Scientist: The target is an ABM domain-containing protein from Methanobrevibacter, and the binder is an antibody Fv.

The target sequence: MIIVLAKIVAKESMKNNIIKESKELIKKTRIEKGCVEYNLYDQLDEDNSLLFVEKWENKDCLTSHLNQVHFTKFGEAIEDYLAKELEISVYSSEPTNL

The starting design: VH: EVQLVESGGGLVQPGGSLRLSCAASGFTSSDLIAHWVRQAPGKGLEWVGWIILFADLTDYADSVKGRFTISADTSKNTAYLQMNSLRAEDTAVYYCARQYFSDEYWGQGTLVTVSS VL: DIQMTQSPSSLSASVGDRVTITCRASQDIEYNLAWYQQKPGKAPKLLIYSADELQSGVPSRFSGSGSGTDFTLTISSLQPEDFATYYCQQIRLSPYTFGQGTKVEIK

This is the structural model for those sequences.
């Protein structure tokens, strides 16, 4: 299981533009082979910060996703809305019991 | 203007090692993926491997798996190809390509010659 | 591994000709195909990604089509600067294999 955390920091007043662009990305990504979860979250205590939380079956599914048109078009569409570079963390993980 | 500079090529004996570097300079967003592609003299293109730069996730062609290692130093905006146990069939021009979404940039290539 | 077979291996054509190059994958790769141009002594240049998406800065005379296993690169009106070797590459599954190349010579 691959977990991806991608933090997006928007320029002032541009967060809703990024949210709008993400709708097609999310819809098309969720039907990709090996996409287990693909969700966008708003950070309540930090204005203009968004977080993608993603789960992929394996690294091949993730690398295939990075080459899809819905992903590359999203990147092009939001480029001018970003306050800084994307902060992406990727983890190899296993479910566990508490 | 984004520029990629490959370095570290040269002449090496069979069984030897080389480390190639791919340094990015100029204004750009952080790259997501780095690729290594090689071309033997007079031959076609051969994919060597790639790295997802923030994740240390790599994959390799079967012909180099276990001998070559791709790594990155994101603080230097540099990707590396460590080549061990070199063989004559590894002789090629080695290209680095860097990818940010649909944007893709290539270096000029660096020649690796493996000869006794 | 997914084998990529290009056809033809080489061709000669005149300026203004319509040129087509085909690429066949040994298994279904959906739309996960790129086309590259390489001129002698130069690095490859991405022309088309995702089978039919034209890369920024690439002339509109280049187009790609196909899905699944059969793909085509078309140059609608060949120009003198289009003399090069063309490669397809699948990016569906590692290893990300290239076709053997198609050399285009202008007469």
């Amino acid at each position: 299981m691959i977990i991806v955390l991608a933090k997006i920091v928007a320029k002032e007043s541009m967060k809703n533009n990024i949210i709008k662009e993400s709708k097609e990305l999310i819809k098309k990504t969720r039907i990709e082979k090996g996409c287990v979860e693909y969700n966008l979250y708003d950070q309540l205590d930090e204005d203009n910060s968004l977080l993608f939380v993603e789960k992929w079956e394996n690294k091949d599914c993730l690398t295939s996703h990075l080459n899809q048109v819905h992903f590359t078009k999203f990147g092009e569409a939001i480029e001018d809305y970003l306050a800084k570079e994307l902060e992406i963390s990727v983890y190899s993980s296993e479910p566990t019991n508490l | 203007e984004v520029q990629l500079v490959e370095s570290g090529g040269g002449l090496v004996q069979p069984g030897g090692s080389l480390r190639l570097s791919c340094a990015a300079s100029g204004f750009t967003s952080s790259d997501l993926i780095a690729h290594w592609v090689r071309q033997a003299p007079g031959k076609g293109l051969e994919w060597v491997g790639w790295i997802i730069l923030f994740a240390d996730l790599t994959d390799y062609a079967d012909s180099v798996k276990g001998r070559f290692t791709i790594s990155a130093d994101t603080s230097k905006n540099t990707a590396y190809l460590q080549m061990n146990s070199l063989r004559a069939e590894d002789t090629a021009v080695y290209y680095c390509a860097r990818q940010y979404f649909s944007d893709e940039y290539w270096g000029q290539g660096t020649l690796v010659t493996v000869s006794s | 591994d997914i084998q990529m077979t290009q056809s033809p291996s080489s061709l000669s054509a005149s300026v203004g000709d319509r040129v087509t190059i085909t690429c066949r994958a040994s298994q279904d790769i959906e739309y996960n195909l790129a086309w590259y141009q390489q001129k002698p002594g130069k690095a490859p240049k991405l022309l088309i990604y995702s089978a039919d998406e034209l890369q920024s800065g690439v002339p509109s005379r280049f187009s790609g089509s196909g899905s699944g296993t059969d793909f085509t690169l078309t140059i609608s009106s060949l120009q003198p600067e289009d003399f090069a070797t063309y490669y397809c590459q699948q990016i569906r599954l590692s290893p990300y294999t290239f076709g053997q190349g198609t050399k285009v010579e202008i007469k």

What does the site look like?

Colleague: It is largely helical. With each chain numbered sequentially, target L62, L66 and F71 form a hydrophobic patch with loop residue L86 and strand residues I88 and V90. The target also offers polar N67 and Q68, and acidic D60, E76, E79 and E85. All structures and outcomes here are computed predictions, plausible but unverified by measurement.

Scientist: What does the first step, VH I52->L, do?

Colleague: It is predicted to be neutral. This CDR-H2 side chain trades target L62 for L66, one hydrophobic contact for another. The starting design remains the running best, on which each step builds until one improves on it.

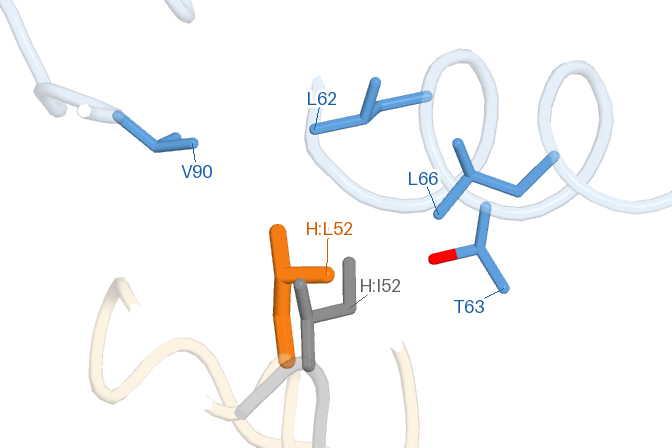
VH I52->L beside target L62, T63, L66 and V90, with the old side chain gray, the new one orange and target residues blue. Here and below, any dashes link polar atoms that lie close in one sampled model; only those that persist from model to model count as bonds in the text.

Scientist: And VH I52->N with VL E53->V and S94->R?

Colleague: Predicted affinity falls sharply, and the binder has no reliable placement. Previously VH I52 lay against target L62, VL E53 met target V69 and K73, and VL S94 grazed target D60. Polar asparagine may suit the hydrophobic patch poorly, but its effect isn't isolated.

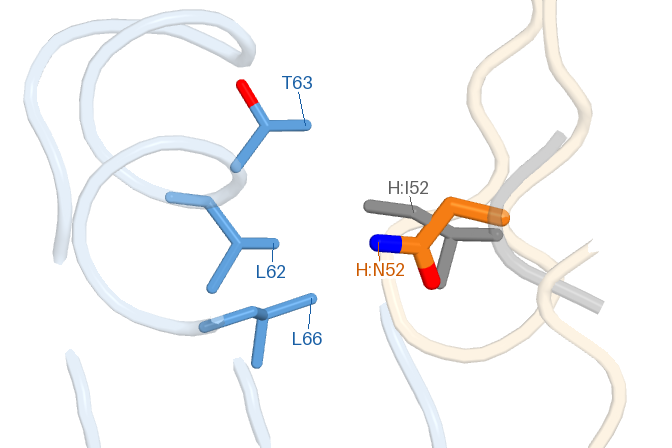
VH I52->N, overlaid on the earlier pose, near target L62, T63 and L66.

Scientist: What about VH S29->E and S30->G with VL Y49->M?

Colleague: They are predicted to weaken binding. Both VH positions still just brush target E85. The VL framework tyrosine rested against target T72, whereas methionine only skims N67. Losing the ring may be the cost, even though VH F54 gains contact with target L66.

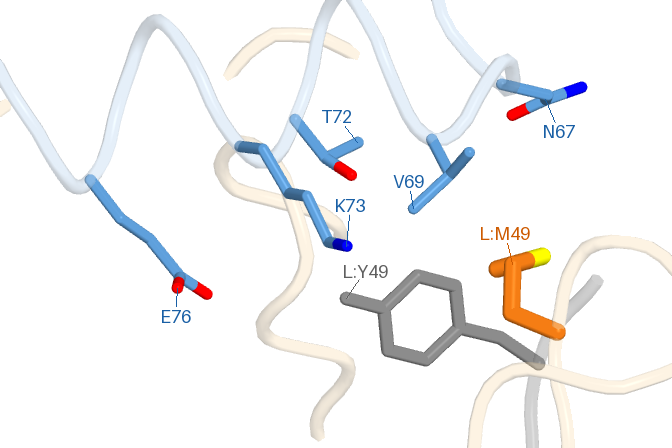
VL Y49->M with target N67, V69, T72, K73 and E76.

Scientist: What does VL E53->V do by itself?

Colleague: It is predicted to be harmless. This CDR-L2 position loses its salt bridge to target K73 but keeps touching V69, while VL Y49 gains target V69 and VH F54 gains target L66. The bridge seems dispensable, or the added packing offsets it.

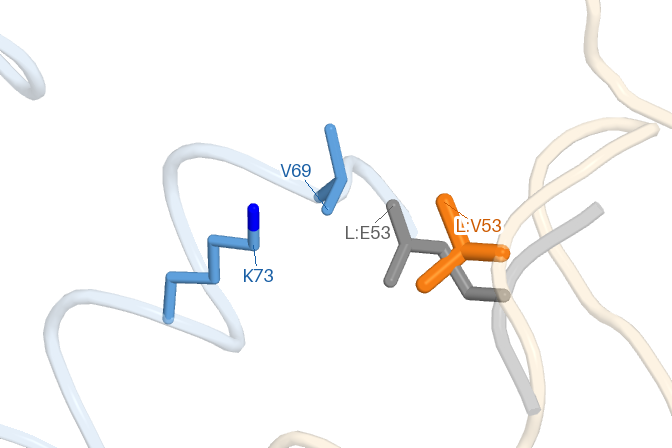
VL E53->V beside target V69 and K73.

Scientist: And VH S30->N with VL E53->Q and R92->L?

Colleague: Predicted affinity is about unchanged. VH N30 settles against target E85, and VL Q53 keeps target V69 without the salt bridge. VL L92 removes a positive charge near target K33 and lightly touches D60 and S64, while VH F101 loses target L86. Gains and losses may cancel.

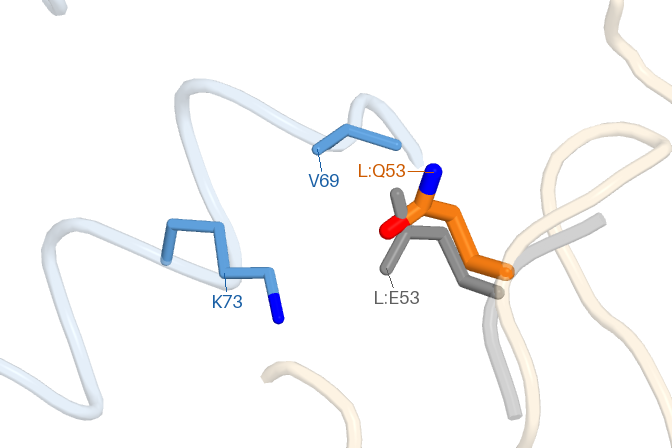
VL E53->Q beside target V69 and K73.

Scientist: How does VH F101->E fare?

Colleague: It is predicted to be strongly deleterious. In CDR-H3, the phenylalanine nestles among target F71, T72, G75 and L86; with glutamate, no dependable complex emerges. A carboxylate is costly to strip of water and probably cannot replace a ring on that mostly nonpolar surface.

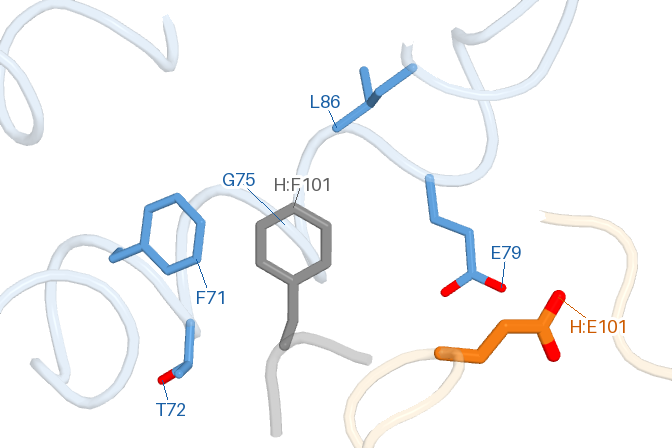
VH F101->E, overlaid on the earlier pose, among target F71, T72, G75, E79 and L86.

Scientist: What about VH I33->Y, D59->H and F101->S?

Colleague: Predicted affinity drops steeply, leaving the new contacts uncertain. VH I33 had touched target L66, and VH D59 target K59. Removing the VH F101 ring could suffice to explain this, although the other substitutions may contribute.

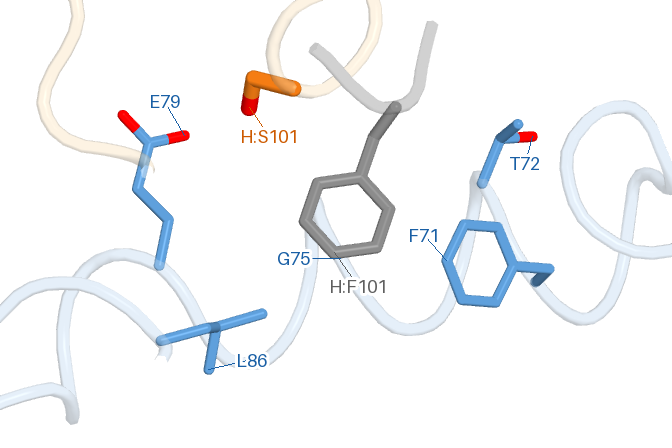
VH F101->S, overlaid on the earlier pose, among target F71, T72, G75, E79 and L86.

Scientist: And VH S102->G with VL N32->F and E53->S?

Colleague: The set is predicted to be very harmful, with no trustworthy pose. It removes the side chains behind three polar links: VH S102 to target E76, VL N32 to target Q68, and VL E53 to target K73. The last seemed dispensable earlier, so suspicion leans toward the flexible glycine or bulky phenylalanine.

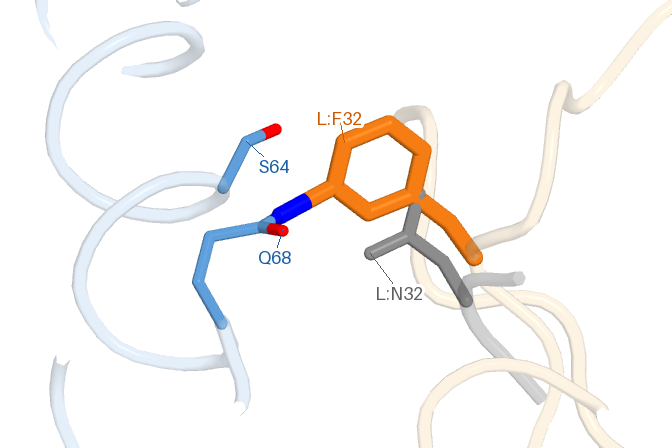
VL N32->F near target S64 and Q68.

Scientist: What happens with VL Y49->G?

Colleague: Binding is predicted to weaken. Glycine gives up target T72 and makes no lasting contact, while VH D103 ends up near the similarly charged target E76. Together with the methionine variant, this suggests the ring provides useful packing.

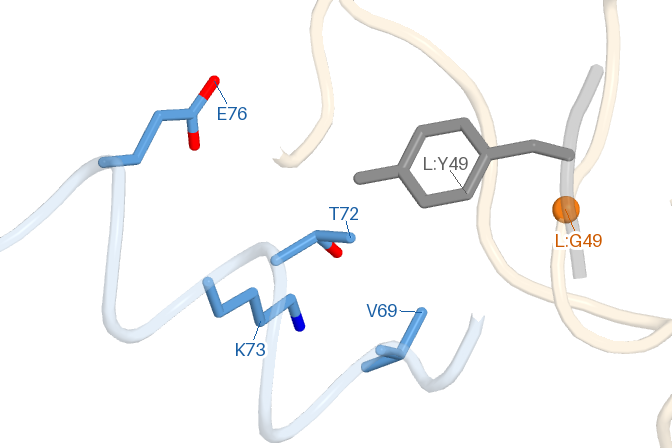
VL Y49->G with target V69, T72, K73 and E76.

Scientist: And VH S30->Y, A55->E and T58->V?

Colleague: They are predicted to be deleterious, and the pose is uncertain. Originally VH S30 grazed target E85, VH A55 sat against target V90, and VH T58 had a backbone hydrogen bond with target K59. A charge beside that hydrophobic valine is one possible cause.

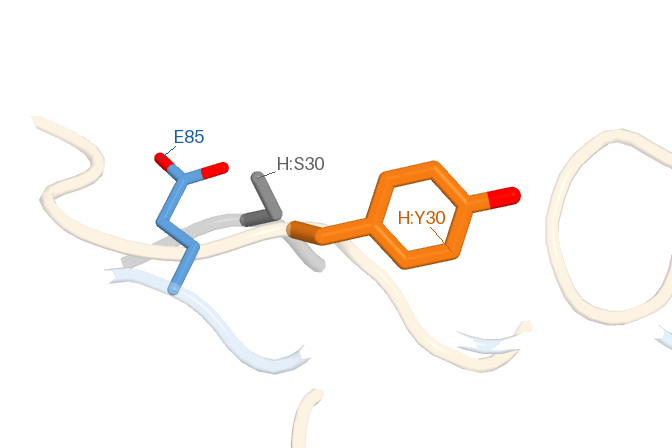
VH S30->Y near target E85.

Scientist: What about VH S30->R, I33->L and I52->L?

Colleague: Predicted affinity rises, making this the running best. VH R30 still only brushes target E85, VH L33 retains target L66, and VH L52 loosens to a light touch on target L62 and L66. VL N32 gains a hydrogen bond to target S64. Arginine may suit the acidic surroundings, but the contacts don't single out a cause, and VH I52->L alone was neutral.

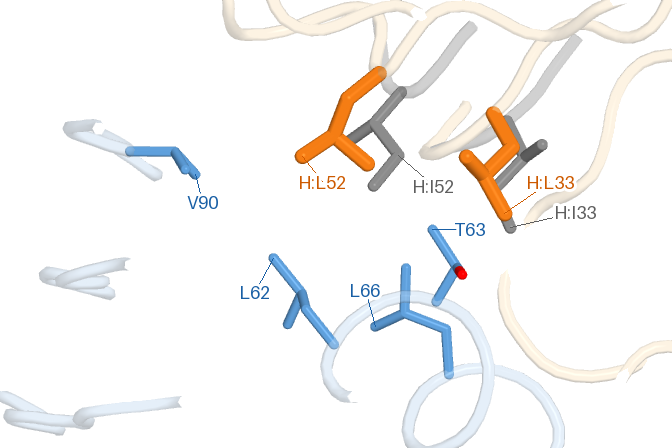
VH I52->L and I33->L with target L62, T63, L66 and V90.

Scientist: From there, VH L33->F, D59->S and F101->A?

Colleague: They are predicted to weaken binding greatly, and the binder can't be placed with confidence. VH L33 had met target L66, and VH D59 had formed a salt bridge with target K59. Alanine also cannot cover the surface under VH F101, which fits the other replacements of that ring.

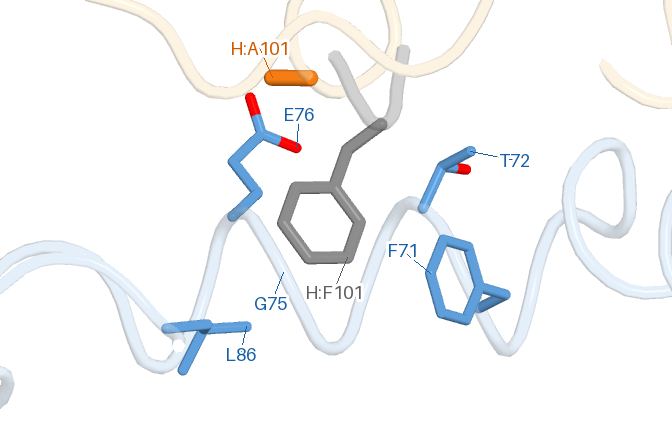
VH F101->A among target F71, T72, G75, E76 and L86.

Scientist: How does VH L32->F fare?

Colleague: It is predicted to be beneficial and joins the running best. In CDR-H1, leucine reached only target F71; phenylalanine spans L66, F71 and I88, apparently filling the hydrophobic patch better. VH T28 also gains a hydrogen bond to target E85, while VL E53 loses its bridge to target K73.

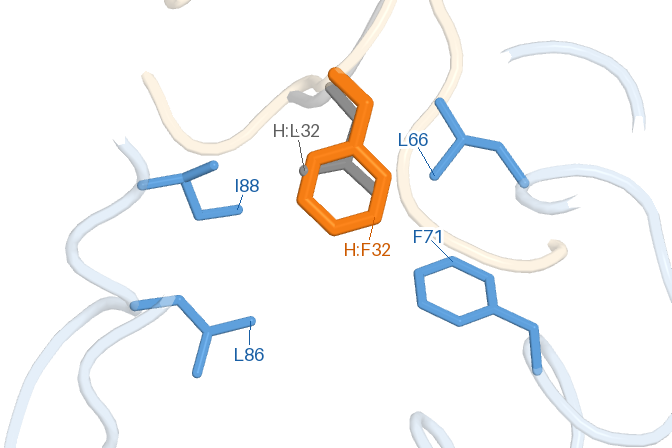
VH L32->F among target L66, F71, L86 and I88.

Scientist: And VH F32->V?

Colleague: Predicted affinity falls a long way. Valine retains only target L66, and the bond from VH T28 to target E85 disappears. Hydrophobicity alone seems insufficient: the side chain needs the size to reach from helix to strand.

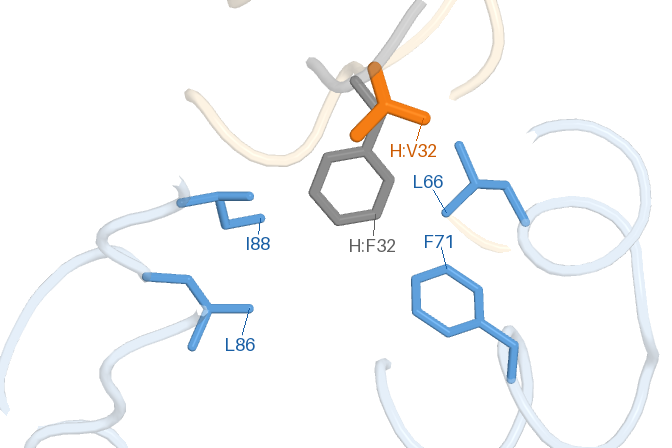
VH F32->V among target L66, F71, L86 and I88.

Scientist: What about VL N32->K?

Colleague: That is predicted to be harmful. The CDR-L1 asparagine made hydrogen bonds to target S64 and Q68; lysine keeps the first and merely leans on Q68. VL Y49 picks up target T72. The contacts don't settle the cause, though partly burying a charge may be costly.

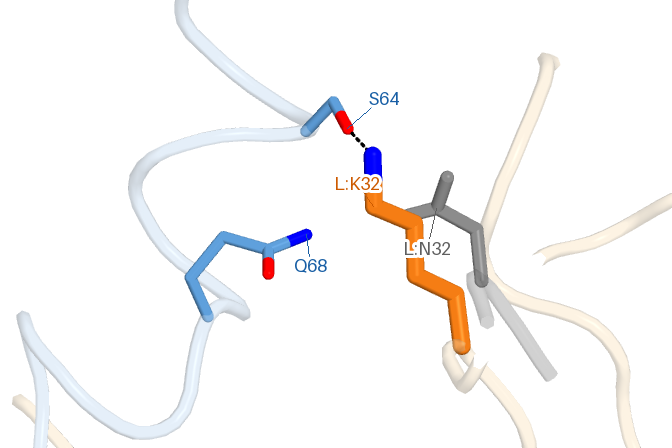
VL N32->K near target S64 and Q68.

Scientist: And VL N32->L?

Colleague: It is predicted to strengthen binding and is carried forward. Leucine gives up both hydrogen bonds to lie against target N67 and Q68. VL I91 gains a backbone hydrogen bond with target N67, VL E53 regains target K73, and VH W50 meets target T63. Contacts lapse between VH T28 and target E85, VH D59 and target K59, and VL Y96 and target T63. A snug, uncharged fit seems to matter more here than asparagine's hydrogen bonds.

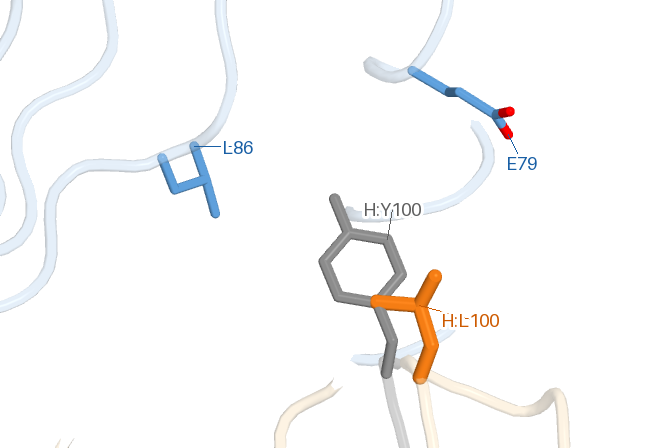
VL N32->L near target S64, N67 and Q68.

Scientist: Taking the steps in their proper order, VH Y100->L comes just before that one, on the running best that still has VL N32. What does it do?

Colleague: Predicted affinity falls, so it is not kept. The CDR-H3 tyrosine only grazed target E79, and leucine makes no stable contact. However, VH T28 loses target E85, VH F32 loses target L66, and VH F101 loses target L86, so the tyrosine may brace its neighbours.

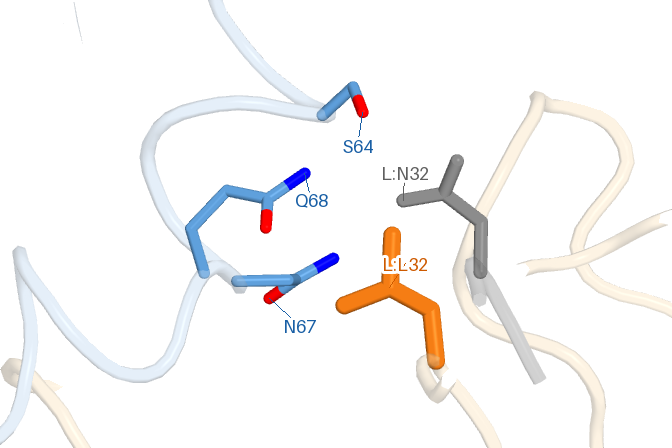
VH Y100->L near target E79 and L86.

Scientist: With VL L32 in place, what does VH D59->P do?

Colleague: It is predicted to be severely deleterious, with no reliable pose. Aspartate sat close to the like charge of target D60, but proline constrains the backbone and may disturb the hydrogen bond between neighbouring VH T58 and target K59.

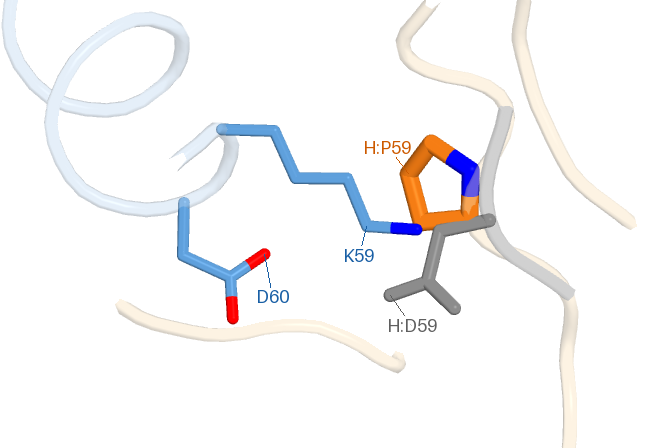
VH D59->P, overlaid on the earlier pose, near target K59 and D60.

Scientist: Which design is best overall?

Colleague: The one carrying VH S30->R, L32->F, I33->L and I52->L with VL N32->L. Its predicted affinity is far above the start's, and its interface is modelled with confidence.

Its sequence: VH: EVQLVESGGGLVQPGGSLRLSCAASGFTSRDFLAHWVRQAPGKGLEWVGWILLFADLTDYADSVKGRFTISADTSKNTAYLQMNSLRAEDTAVYYCARQYFSDEYWGQGTLVTVSS VL: DIQMTQSPSSLSASVGDRVTITCRASQDIEYLLAWYQQKPGKAPKLLIYSADELQSGVPSRFSGSGSGTDFTLTISSLQPEDFATYYCQQIRLSPYTFGQGTKVEIK

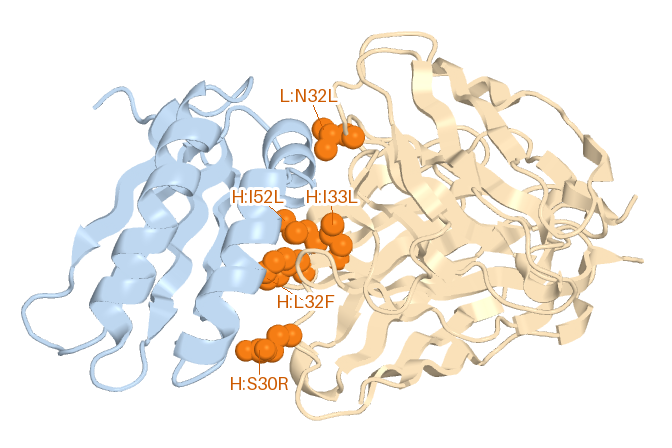
The final complex, with the target pale blue, the binder pale orange and side chains changed from the start as orange spheres.

Scientist: So what does this target want from a binder?

Colleague: The predictions favor aromatic rings at VH 32 and 101 over the patch around target F71 and L86, supported by VH L33 on target L66 and VH F54 on target I88 and V90. Around target N67, they favor leucine at VL 32 and tyrosine at VL 49, with hydrogen bonds from VH Q99 and the VL I91 backbone. In the final model, VH R30 and Y100 both engage acidic target E79, while VL 53 appears tolerant of change. The predictions argue against shrinking those key rings, placing glutamate at VH 101 or lysine at VL 32, and putting proline at VH 59.